Antibody Fv designs against a PemK/MazF family toxin

The starting design is an antibody Fv that sits over an exposed loop of its target, a type II toxin-antitoxin system PemK/MazF family toxin from Verrucomicrobiota. Every structure and binding outcome here is computed, and none has been measured.

Target sequence: MRLPLFSSRATSTPNLVGIQHPALDMLPTVLVCPLKDAEPVTNVRTSLEWEGREYTVLCDLARPINRRSLRRLGEVDAETSERIMEIFLNLLAL

Starting design: VH: QVQLVQSGAEVKKPGSSVKVSCKSSGGSKKLYFYSWVRQAPGQGLDWMGGIVPILGLTAYAQKFQGRVTISADIFSNTAYMELNSLTSEDTAVYFCARLVFLEGGEYEEVWGQGTTVTVSS VL: QSALTQPPAVSGTPGQRVTISCSGSDSSMEDAEVNWYQQFPGTAPKLLIYSNNKRPSVVPDRFSGSKSGTSASLAISGLQSEDEAEYYCAAIDKKESAVVFGGGTQLTVL

Co-folded model of the target and the binder:
């Protein structure tokens, strides 16, 4: 599964990655993790690369965002997507 | 073999409320979603809403918004659907379904046996 | 009522292949994933196909699904008398934050 990249701002630079399964897309919200510019990786934070830039994924700050506030910019590669999901599921003791 | 067992049939008067329960027979450490679907006699399936219990996130079909409340108790593995201000048009079988997410973006879905609600004066 | 249109009935004979169509009325269906359900009289629906073409392991491989644009199809090969049931398609409507079911198709095995 390839996770979507979003902007919640009027830019083409992503600031969120979606971690919600498509079967939950009836929800008015999308579960997302914030992205920040290249910060240290930890056991709850990992990295992704998008269009030549590196971002840190803050899996510990996952939250629901209203779908209408999001603009889809692209997708994360499958390997990185699996790593993000593994970290998030571990935070829920799943 | 997960099973969903719903509460028993109910006969209700117009203007009253009904609360249907849906208990899972097996626990799961996976992320899951409960959905409520009803079916009037001789009619198709009508989605009412659902809940992600661990996150408390809900969705409701517009036609039921304001009359339906969906909730869950994660410690008892039970989901609930309460429908208020009943009319004869609410006579139906009410089903719960549970979607459990698996590795690789796969999922499983099981359905309860249904709860017949009859609304008559 | 339903934004997903199914034929009200289809029929076939044992051993044949039958298909059941499911058509959306607008372009939002193009990106939607379609599920298929089987329902016998007096029982709950059962998931046959999810995510357009994925089959749960308990479902026989003679059931298959496909999707092209705003149209989806359930195919049943090697038709058997026990396949006589009502079949529903379903998809998520993101704009309405809802799951939408088709009107259902009664399959008769002659």
């Amino acid at each position: 599964m390839r996770l979507p990249l979003f902007s919640s701002r009027a830019t083409s630079t992503p600031n969120l990655v979606g971690i919600q399964h498509p079967a939950l897309d009836m929800l008015p919200t999308v579960l997302v993790c914030p992205l920040k510019d290249a910060e240290p990786v930890t056991n709850v934070r990992t990295s992704l690369e998008w269009e030549g830039r590196e971002y840190t994924v803050l899996c510990d700050l996952a939250r629901p965002i209203n779908r209408r506030s999001l603009r889809r910019l692209g997708e994360v590669d499958a390997e990185t997507s699996e790593r993000i999901m593994e970290i998030f599921l571990n935070l829920l003791a799943l | 073999q997960v099973q969903l067992v719903q509460s028993g049939a109910e006969v209700k008067k117009p203007g009253s409320s009904v609360k249907v329960s849906c208990k899972s027979s097996g626990g799961s450490k996976k992320l899951y979603f409960y959905s409520w679907v009803r079916q009037a006699p001789g009619q198709g399936l009508d989605w009412m809403g659902g809940i992600v219990p661990i996150l408390g996130l809900t969705a409701y079909a517009q036609k039921f918004q304001g009359r339906v409340t969906i909730s869950a108790d994660i410690f008892s593995n039970t989901a609930y659907m309460e429908l208020n201000s009943l009319t004869s048009e609410d006579t139906a079988v009410y089903f719960c379904a549970r979607l459990v997410f698996l590795e690789g973006g796969e999922y499983e879905e099981v359905w309860g046996q249904g709860t017949t609600v009859t609304v008559s004066s | 009522q339903s934004a997903l249109t199914q034929p009200p009935a289809v029929s076939g004979t044992p051993g044949q292949r039958v298909t059941i169509s499911c058509s959306g009325s607008d372009s939002s269906m193009e990106d939607a994933e379609v599920n298929w359900y089987q329902q016998f009289p007096g029982t709950a629906p059962k998931l046959l196909i999810y995510s357009n073409n994925k089959r749960p392991s308990v479902v026989p491989d003679r059931f298959s699904g496909s999707k092209s644009g705003t149209s989806a199809s359930l195919a049943i090969s090697g038709l058997q008398s026990e396949d006589e049931a009502e079949y529903y398609c379903a998809a998520i409507d993101k704009k309405e934050s809802a799951v939408v079911f088709g009107g259902g198709t009664q399959l008769t095995v002659l």

HC and LC mark the binder's heavy and light chains, each numbered sequentially rather than by an antibody scheme.

The target loop runs from His21 to Pro28. HC Phe101 and Tyr107 cover target His21 and Ala23, and HC Gly105 makes a backbone hydrogen bond to that histidine. Target Leu24 meets HC Phe33, Val52 and Phe101, while target Met26 lies among HC Phe33, Trp47 and Ala59 and LC Ile92 and Val99. HC Leu57 rests on target Leu27 and Pro64, and LC Ser97 on target Pro28. LC Lys94 forms a salt bridge with target Asp25, close to the like charge of target Arg67. This design is the baseline until a mutant improves on it.

1. HC E103R, HC Y107I and LC K94P together are predicted to bind worse. HC Ile107 only grazes target His21, where the tyrosine covers both His21 and Ala23. LC Pro94 gives up the salt bridge to target Asp25 and packs on Arg67, and neither residue at HC 103 finds a steady partner. Lost aromatic cover and lost charge pairing are both plausible costs.

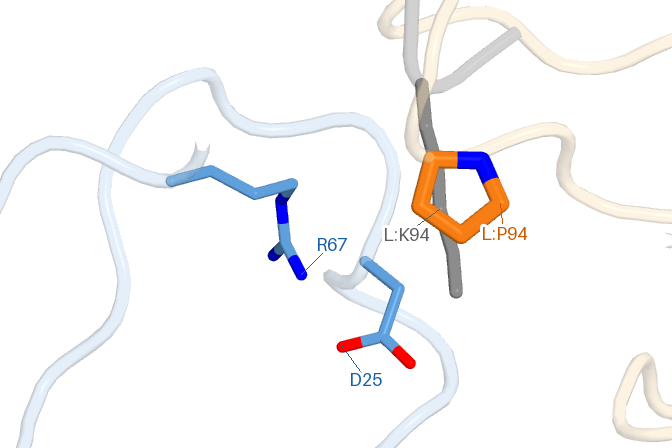
LC K94P beside target Asp25 and Arg67, with the old side chain gray, the new one orange and target residues blue. These views use one predicted model apiece and draw its polar contacts as dashes; the text follows the consensus of the predictions, so the two can differ.

2. With HC F33L, LC I92A and LC K94Y, predicted affinity decreases sharply. HC Leu33 keeps target Met26 but loses Leu24, and LC Ala92 keeps only target Asp25, releasing Ala23 and Met26. LC Tyr94 lies against target Asp25, Arg67 and Arg72 but cannot form a salt bridge. The smaller side chains probably leave the loop's hydrophobic residues poorly enclosed.

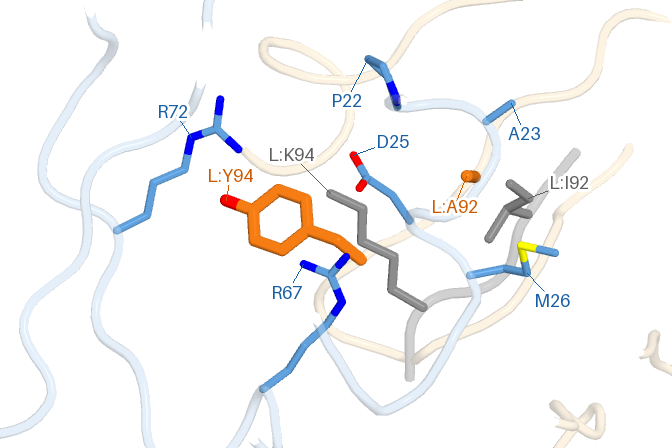
LC I92A and K94Y with target Pro22, Ala23, Asp25, Met26, Arg67 and Arg72.

3. The mutant carrying HC E103R and LC A98S comes out ahead in the prediction. HC Glu103 has no steady contact, whereas the arginine forms a salt bridge with Glu86 on a target helix. LC 98 just brushes target Met26 as either alanine or serine. The new charge pair is the likelier cause, though it does not form in mutant 1 and the swaps are not tested separately. Both enter the baseline.

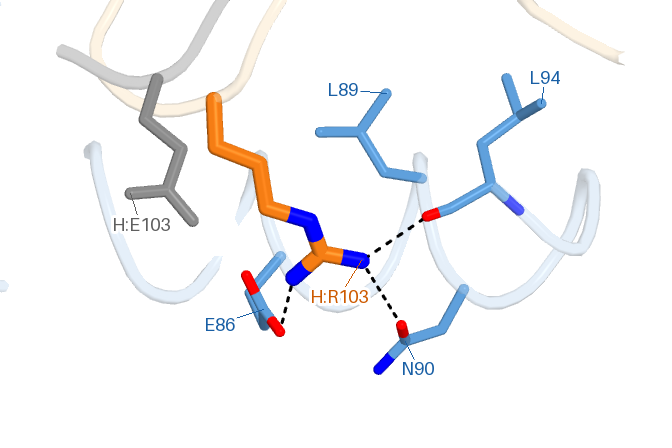
HC E103R with target Glu86, Leu89, Asn90 and Leu94.

4. Pairing HC F33Y with HC G105A is predicted to be harmless, with no clear gain. The pose shifts: HC Tyr33 keeps target Leu24 but trades Met26 for Leu27, and HC Trp47 moves from target Met26 to Leu27 and Pro28. HC Ala105 lacks the glycine's hydrogen bond to target His21. The new packing may offset what is lost, and the baseline stays.

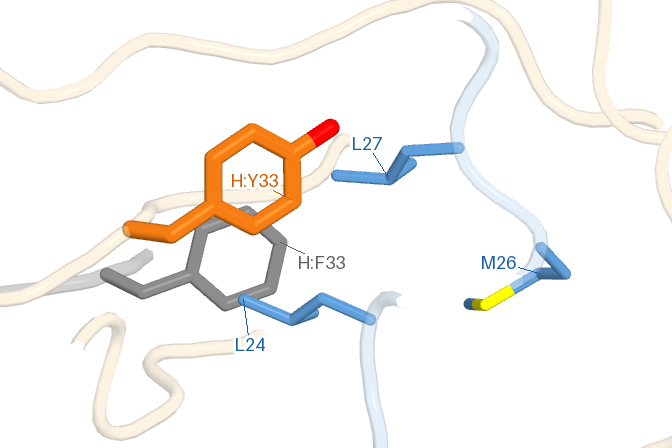
HC F33Y with target Leu24, Met26 and Leu27.

5. HC V52L with HC L57K is predicted to be very harmful. The mutant cannot be placed reliably on the target, so its contacts are unknown. In the baseline, these CDR-H2 positions meet target Leu24, Leu27 and Pro64. Leucine may crowd the valine's space, and lysine would bring a charge to a nonpolar patch.

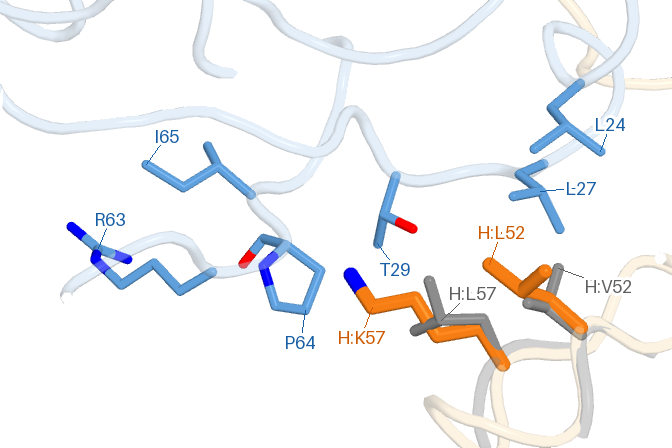
HC V52L and L57K, laid onto the baseline pose, with target Leu24, Leu27, Thr29, Arg63, Pro64 and Ile65.

6. Combining HC K30Y, LC K94Y and LC S97V gives a mutant predicted to bind far worse. No dependable pose emerges. The swaps remove the lysine that pairs with target Asp25, put a branched side chain where serine meets target Pro28, and add a ring near target Leu94. Their effects cannot be separated.

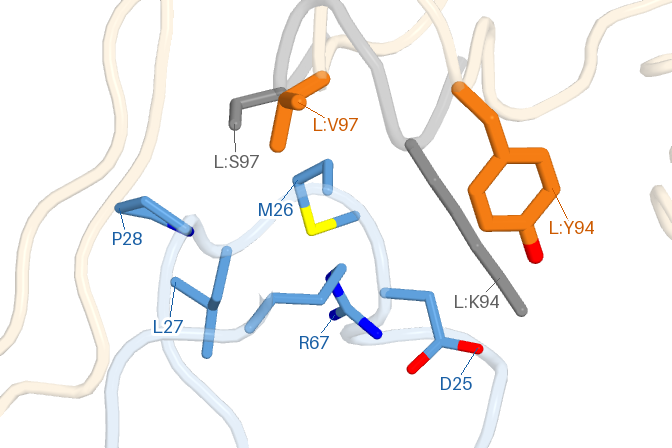
LC K94Y and S97V, laid onto the baseline pose, with target Asp25, Met26, Leu27, Pro28 and Arg67.

7. After HC L57R and HC G105P, the design falls far behind in the prediction. HC Arg57 leaves target Leu27 and Pro64 for Thr29, and HC Pro105 loses the hydrogen bond to target His21. In the shifted pose, HC Phe101 bonds to that histidine's backbone, but HC Ala59 loses target Met26 and Leu27. Arginine's charge and proline's rigid backbone could each disturb the fit.

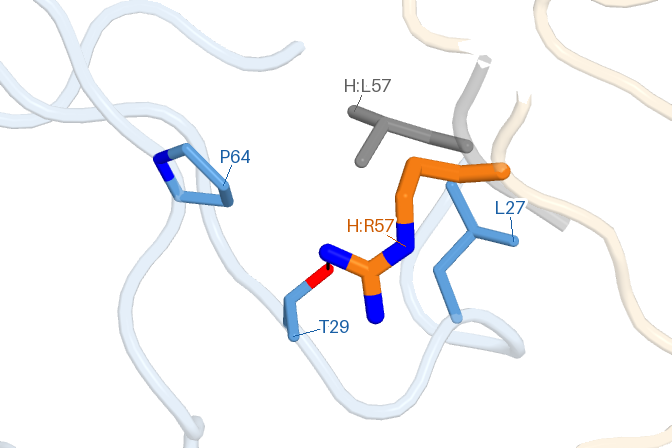
HC L57R with target Leu27, Thr29 and Pro64.

8. HC F33W and HC F101D bring a large decrease in predicted affinity. The model settles on no trustworthy arrangement. Both original phenylalanines press on target Leu24, and HC Phe101 also covers target His21 and Ala23. Aspartate would replace that broad nonpolar face with a small charged group, while tryptophan may be too bulky.

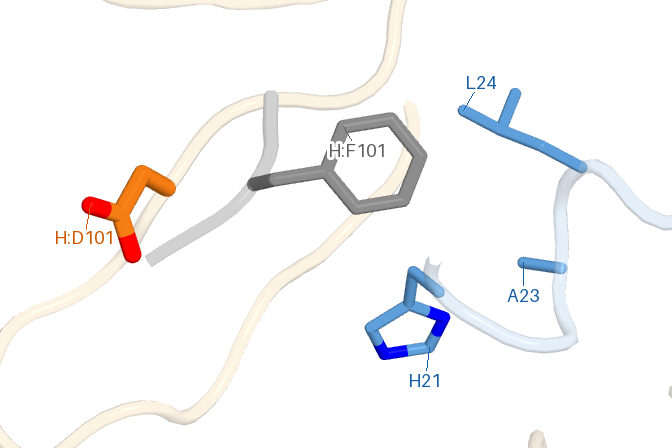
HC F101D, laid onto the baseline pose, with target His21, Ala23 and Leu24.

9. The swaps HC F33I and HC R103F are predicted to be very harmful together. The pose is too uncertain to read. Isoleucine lacks the flat ring that spans target Leu24 and Met26, and phenylalanine cannot pair with target Glu86, so two separate anchors may be weakened at once.

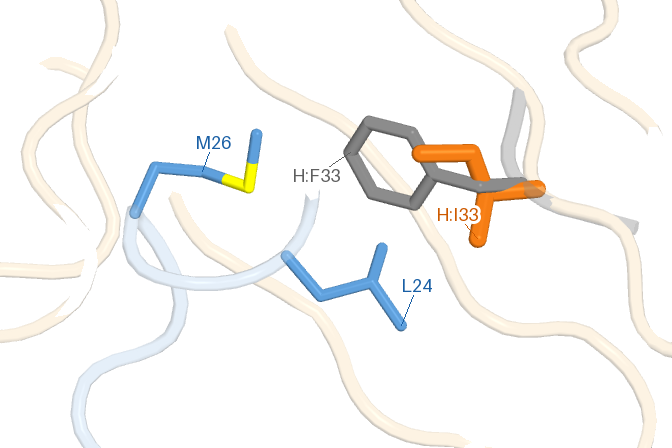
HC F33I, laid onto the baseline pose, with target Leu24 and Met26.

10. A mutant with HC A59N, HC F101Y and LC S97N is predicted to bind much worse. It too lacks a credible placement. Each swap adds size and a polar group where the baseline fits closely: HC 59 against target Met26 and Leu27, HC 101 against target His21, Ala23 and Leu24, and LC 97 against target Pro28. Crowding or buried polar atoms could be responsible.

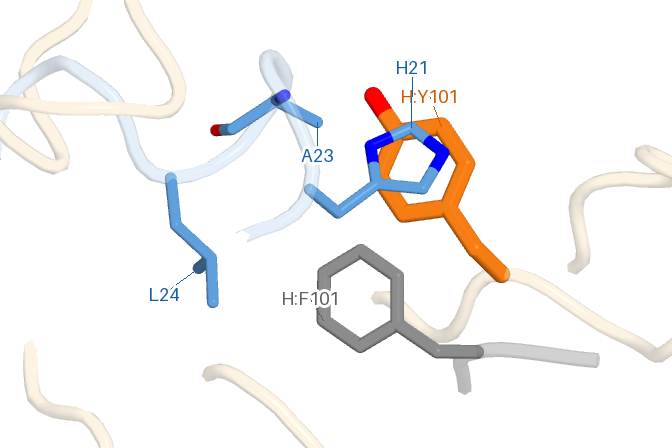
HC F101Y, laid onto the baseline pose, with target His21, Ala23 and Leu24.

11. With HC K30G and HC L99I, predicted affinity increases. Neither site does much directly: HC 30 skims target Leu94 before and after, and HC 99 loses a faint touch on target Ala23. Nearby, however, HC Lys29 now packs on target Leu94 and hydrogen bonds to the Ala93 backbone, and HC Ile54 meets target Leu92. Glycine may let CDR-H1 settle against the end of the target chain. Both swaps are carried forward.

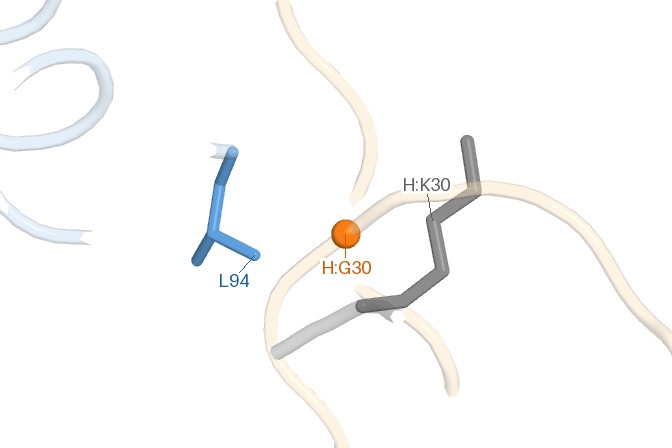
HC K30G with target Leu94.

12. LC S28N plus LC K94P comes out behind in the prediction. LC 28 has no steady contact either way. LC Pro94 again exchanges the salt bridge to target Asp25 for packing on Arg67, and LC Glu33 picks up target Pro22. HC Lys29 and Leu31 also lose their hold on the end of the target chain, which may contribute.

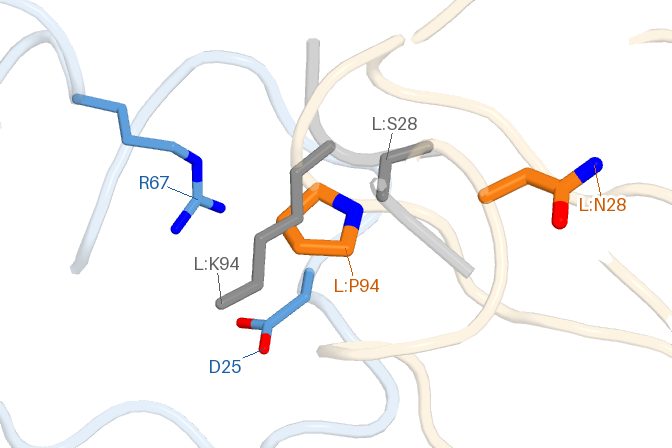
LC K94P and S28N with target Asp25 and Arg67.

13. HC V100T, LC D93L and LC K94P are predicted to be helpful as a set. HC 100 has no steady contact before or after, and LC Leu93 only grazes target Asp25. LC Pro94 and Glu33 behave as in mutant 12, but the HC loses no contacts this time. Removing LC Asp93 may ease repulsion from target Asp25 once the lysine is gone, though the contacts do not settle this. All three join the baseline.

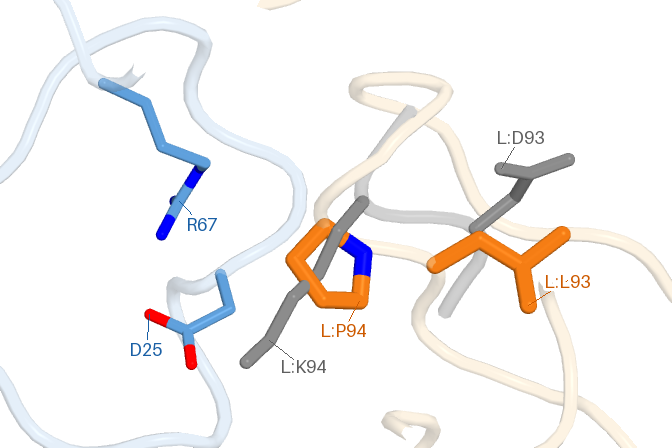
LC D93L and K94P with target Asp25 and Arg67.

14. Introducing HC F33Y, HC Y107R and LC P94D lowers predicted affinity steeply. No convincing pose is found. Arginine removes the ring over target His21 and Ala23, and aspartate, although near target Arg67, could be repelled by target Asp25. HC Tyr33 is tolerated in mutant 4, which points tentatively to the charged swaps.

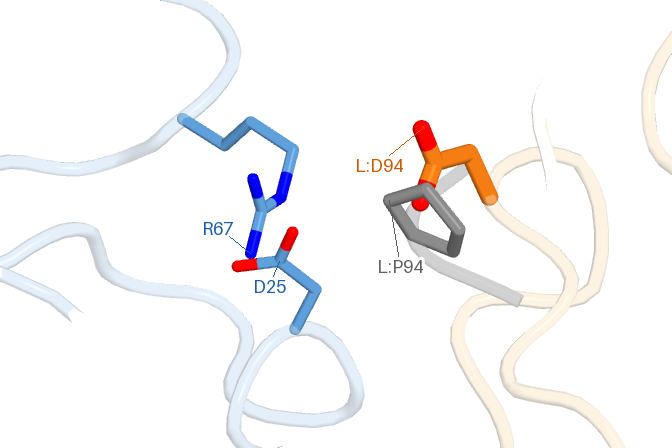
LC P94D, laid onto the baseline pose, with target Asp25 and Arg67.

15. HC F33M together with HC R103E is predicted to bind far worse. In the baseline, HC Arg103 now packs on target Glu86 and Leu89, forms the Glu86 salt bridge, and hydrogen bonds to target Asn90 and the Leu94 backbone. Glutamate keeps none of this. HC Met33 still meets target Leu24 and Met26, although HC Val52 loses Leu24, so the charge reversal is probably the larger cost.

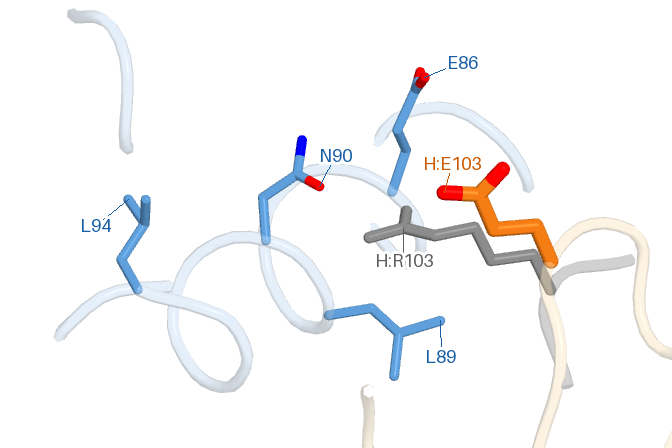
HC R103E with target Glu86, Leu89, Asn90 and Leu94.

16. The combination of HC R103V, LC S51Y and LC L93K lands far behind in the prediction. HC Val103, short and nonpolar, keeps only a slight touch on target Leu89. LC Tyr51 gains target Pro22 as LC Glu33 loses it, and LC Lys93 forms no salt bridge with nearby target Asp25. Losing the arginine's polar network is the most likely explanation.

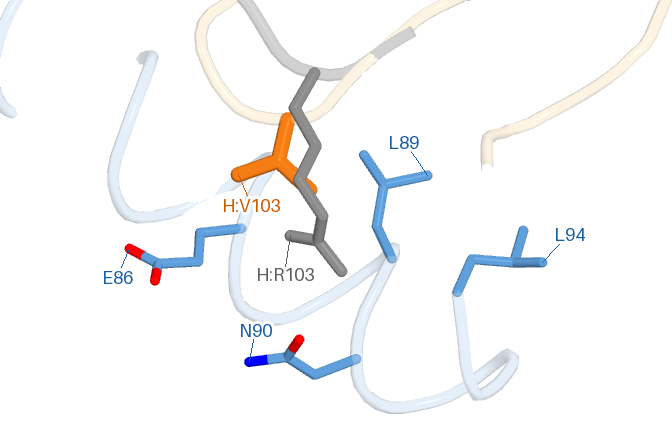
HC R103V with target Glu86, Leu89, Asn90 and Leu94.

17. HC L57H and LC P94S are predicted to be strongly harmful. HC His57 makes only glancing contact with target Leu27 and Thr29 and none with Pro64. Its neighbours HC Val52, Ile54 and Leu55 lose target Leu24, Leu92 and Leu31, respectively. LC Ser94 still packs on target Arg67 and adds Asp25, so a loosened CDR-H2 seems the main problem.

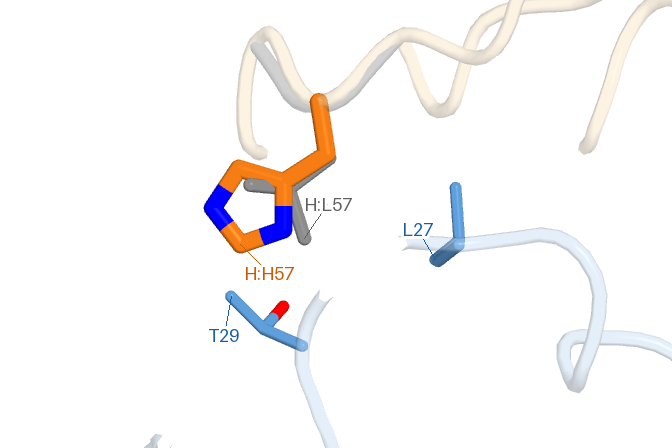
HC L57H with target Leu27 and Thr29, the baseline binder laid onto the mutant's pose.

The best design overall is mutant 13, which is predicted to bind far better than the start and has a confidently modelled interface. It carries HC K30G, L99I, V100T and E103R, and LC D93L, K94P and A98S.

Final design: VH: QVQLVQSGAEVKKPGSSVKVSCKSSGGSKGLYFYSWVRQAPGQGLDWMGGIVPILGLTAYAQKFQGRVTISADIFSNTAYMELNSLTSEDTAVYFCARITFLRGGEYEEVWGQGTTVTVSS VL: QSALTQPPAVSGTPGQRVTISCSGSDSSMEDAEVNWYQQFPGTAPKLLIYSNNKRPSVVPDRFSGSKSGTSASLAISGLQSEDEAEYYCAAILPKESSVVFGGGTQLTVL

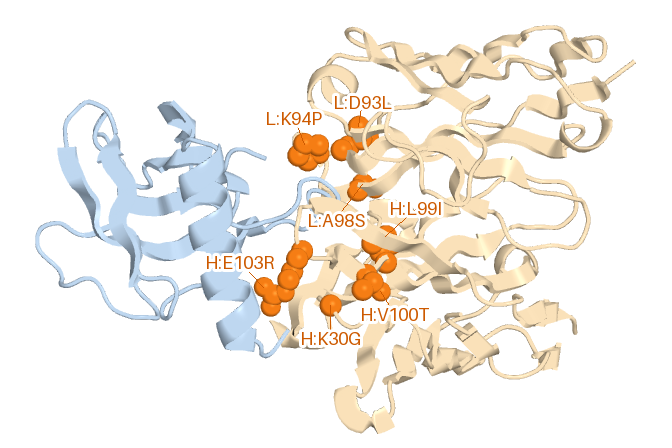
The whole final complex, with the target pale blue, the binder pale orange and side chains that differ from the start as orange spheres.

The predictions favor a close, mostly nonpolar grip on the target's His21 to Pro28 loop. That means aromatic rings at HC 33, 101 and 107, HC Trp47 and LC Ile92 and Val99 around target Met26, and small residues at HC 59, HC 105 and LC 97. Aliphatic side chains at HC 52, 54, 55 and 57 extend the grip across target Leu24, Leu92, Leu31, Leu27 and Pro64. The favored polar anchor is arginine at HC 103, long enough to reach target Glu86 and Asn90 and the Leu94 backbone.

The salt bridge to target Asp25 appears dispensable, but proline at LC 94 comes out ahead only alongside LC Leu93 and HC Thr100. Glycine at HC 30 is likewise favored in company with HC Ile99. The predictions argue against charged or polar residues at HC 57 and 101, losing the ring at HC 33 or 107, shrinking LC Ile92, and replacing HC Arg103. Because every mutant combines swaps, each of these preferences remains an inference.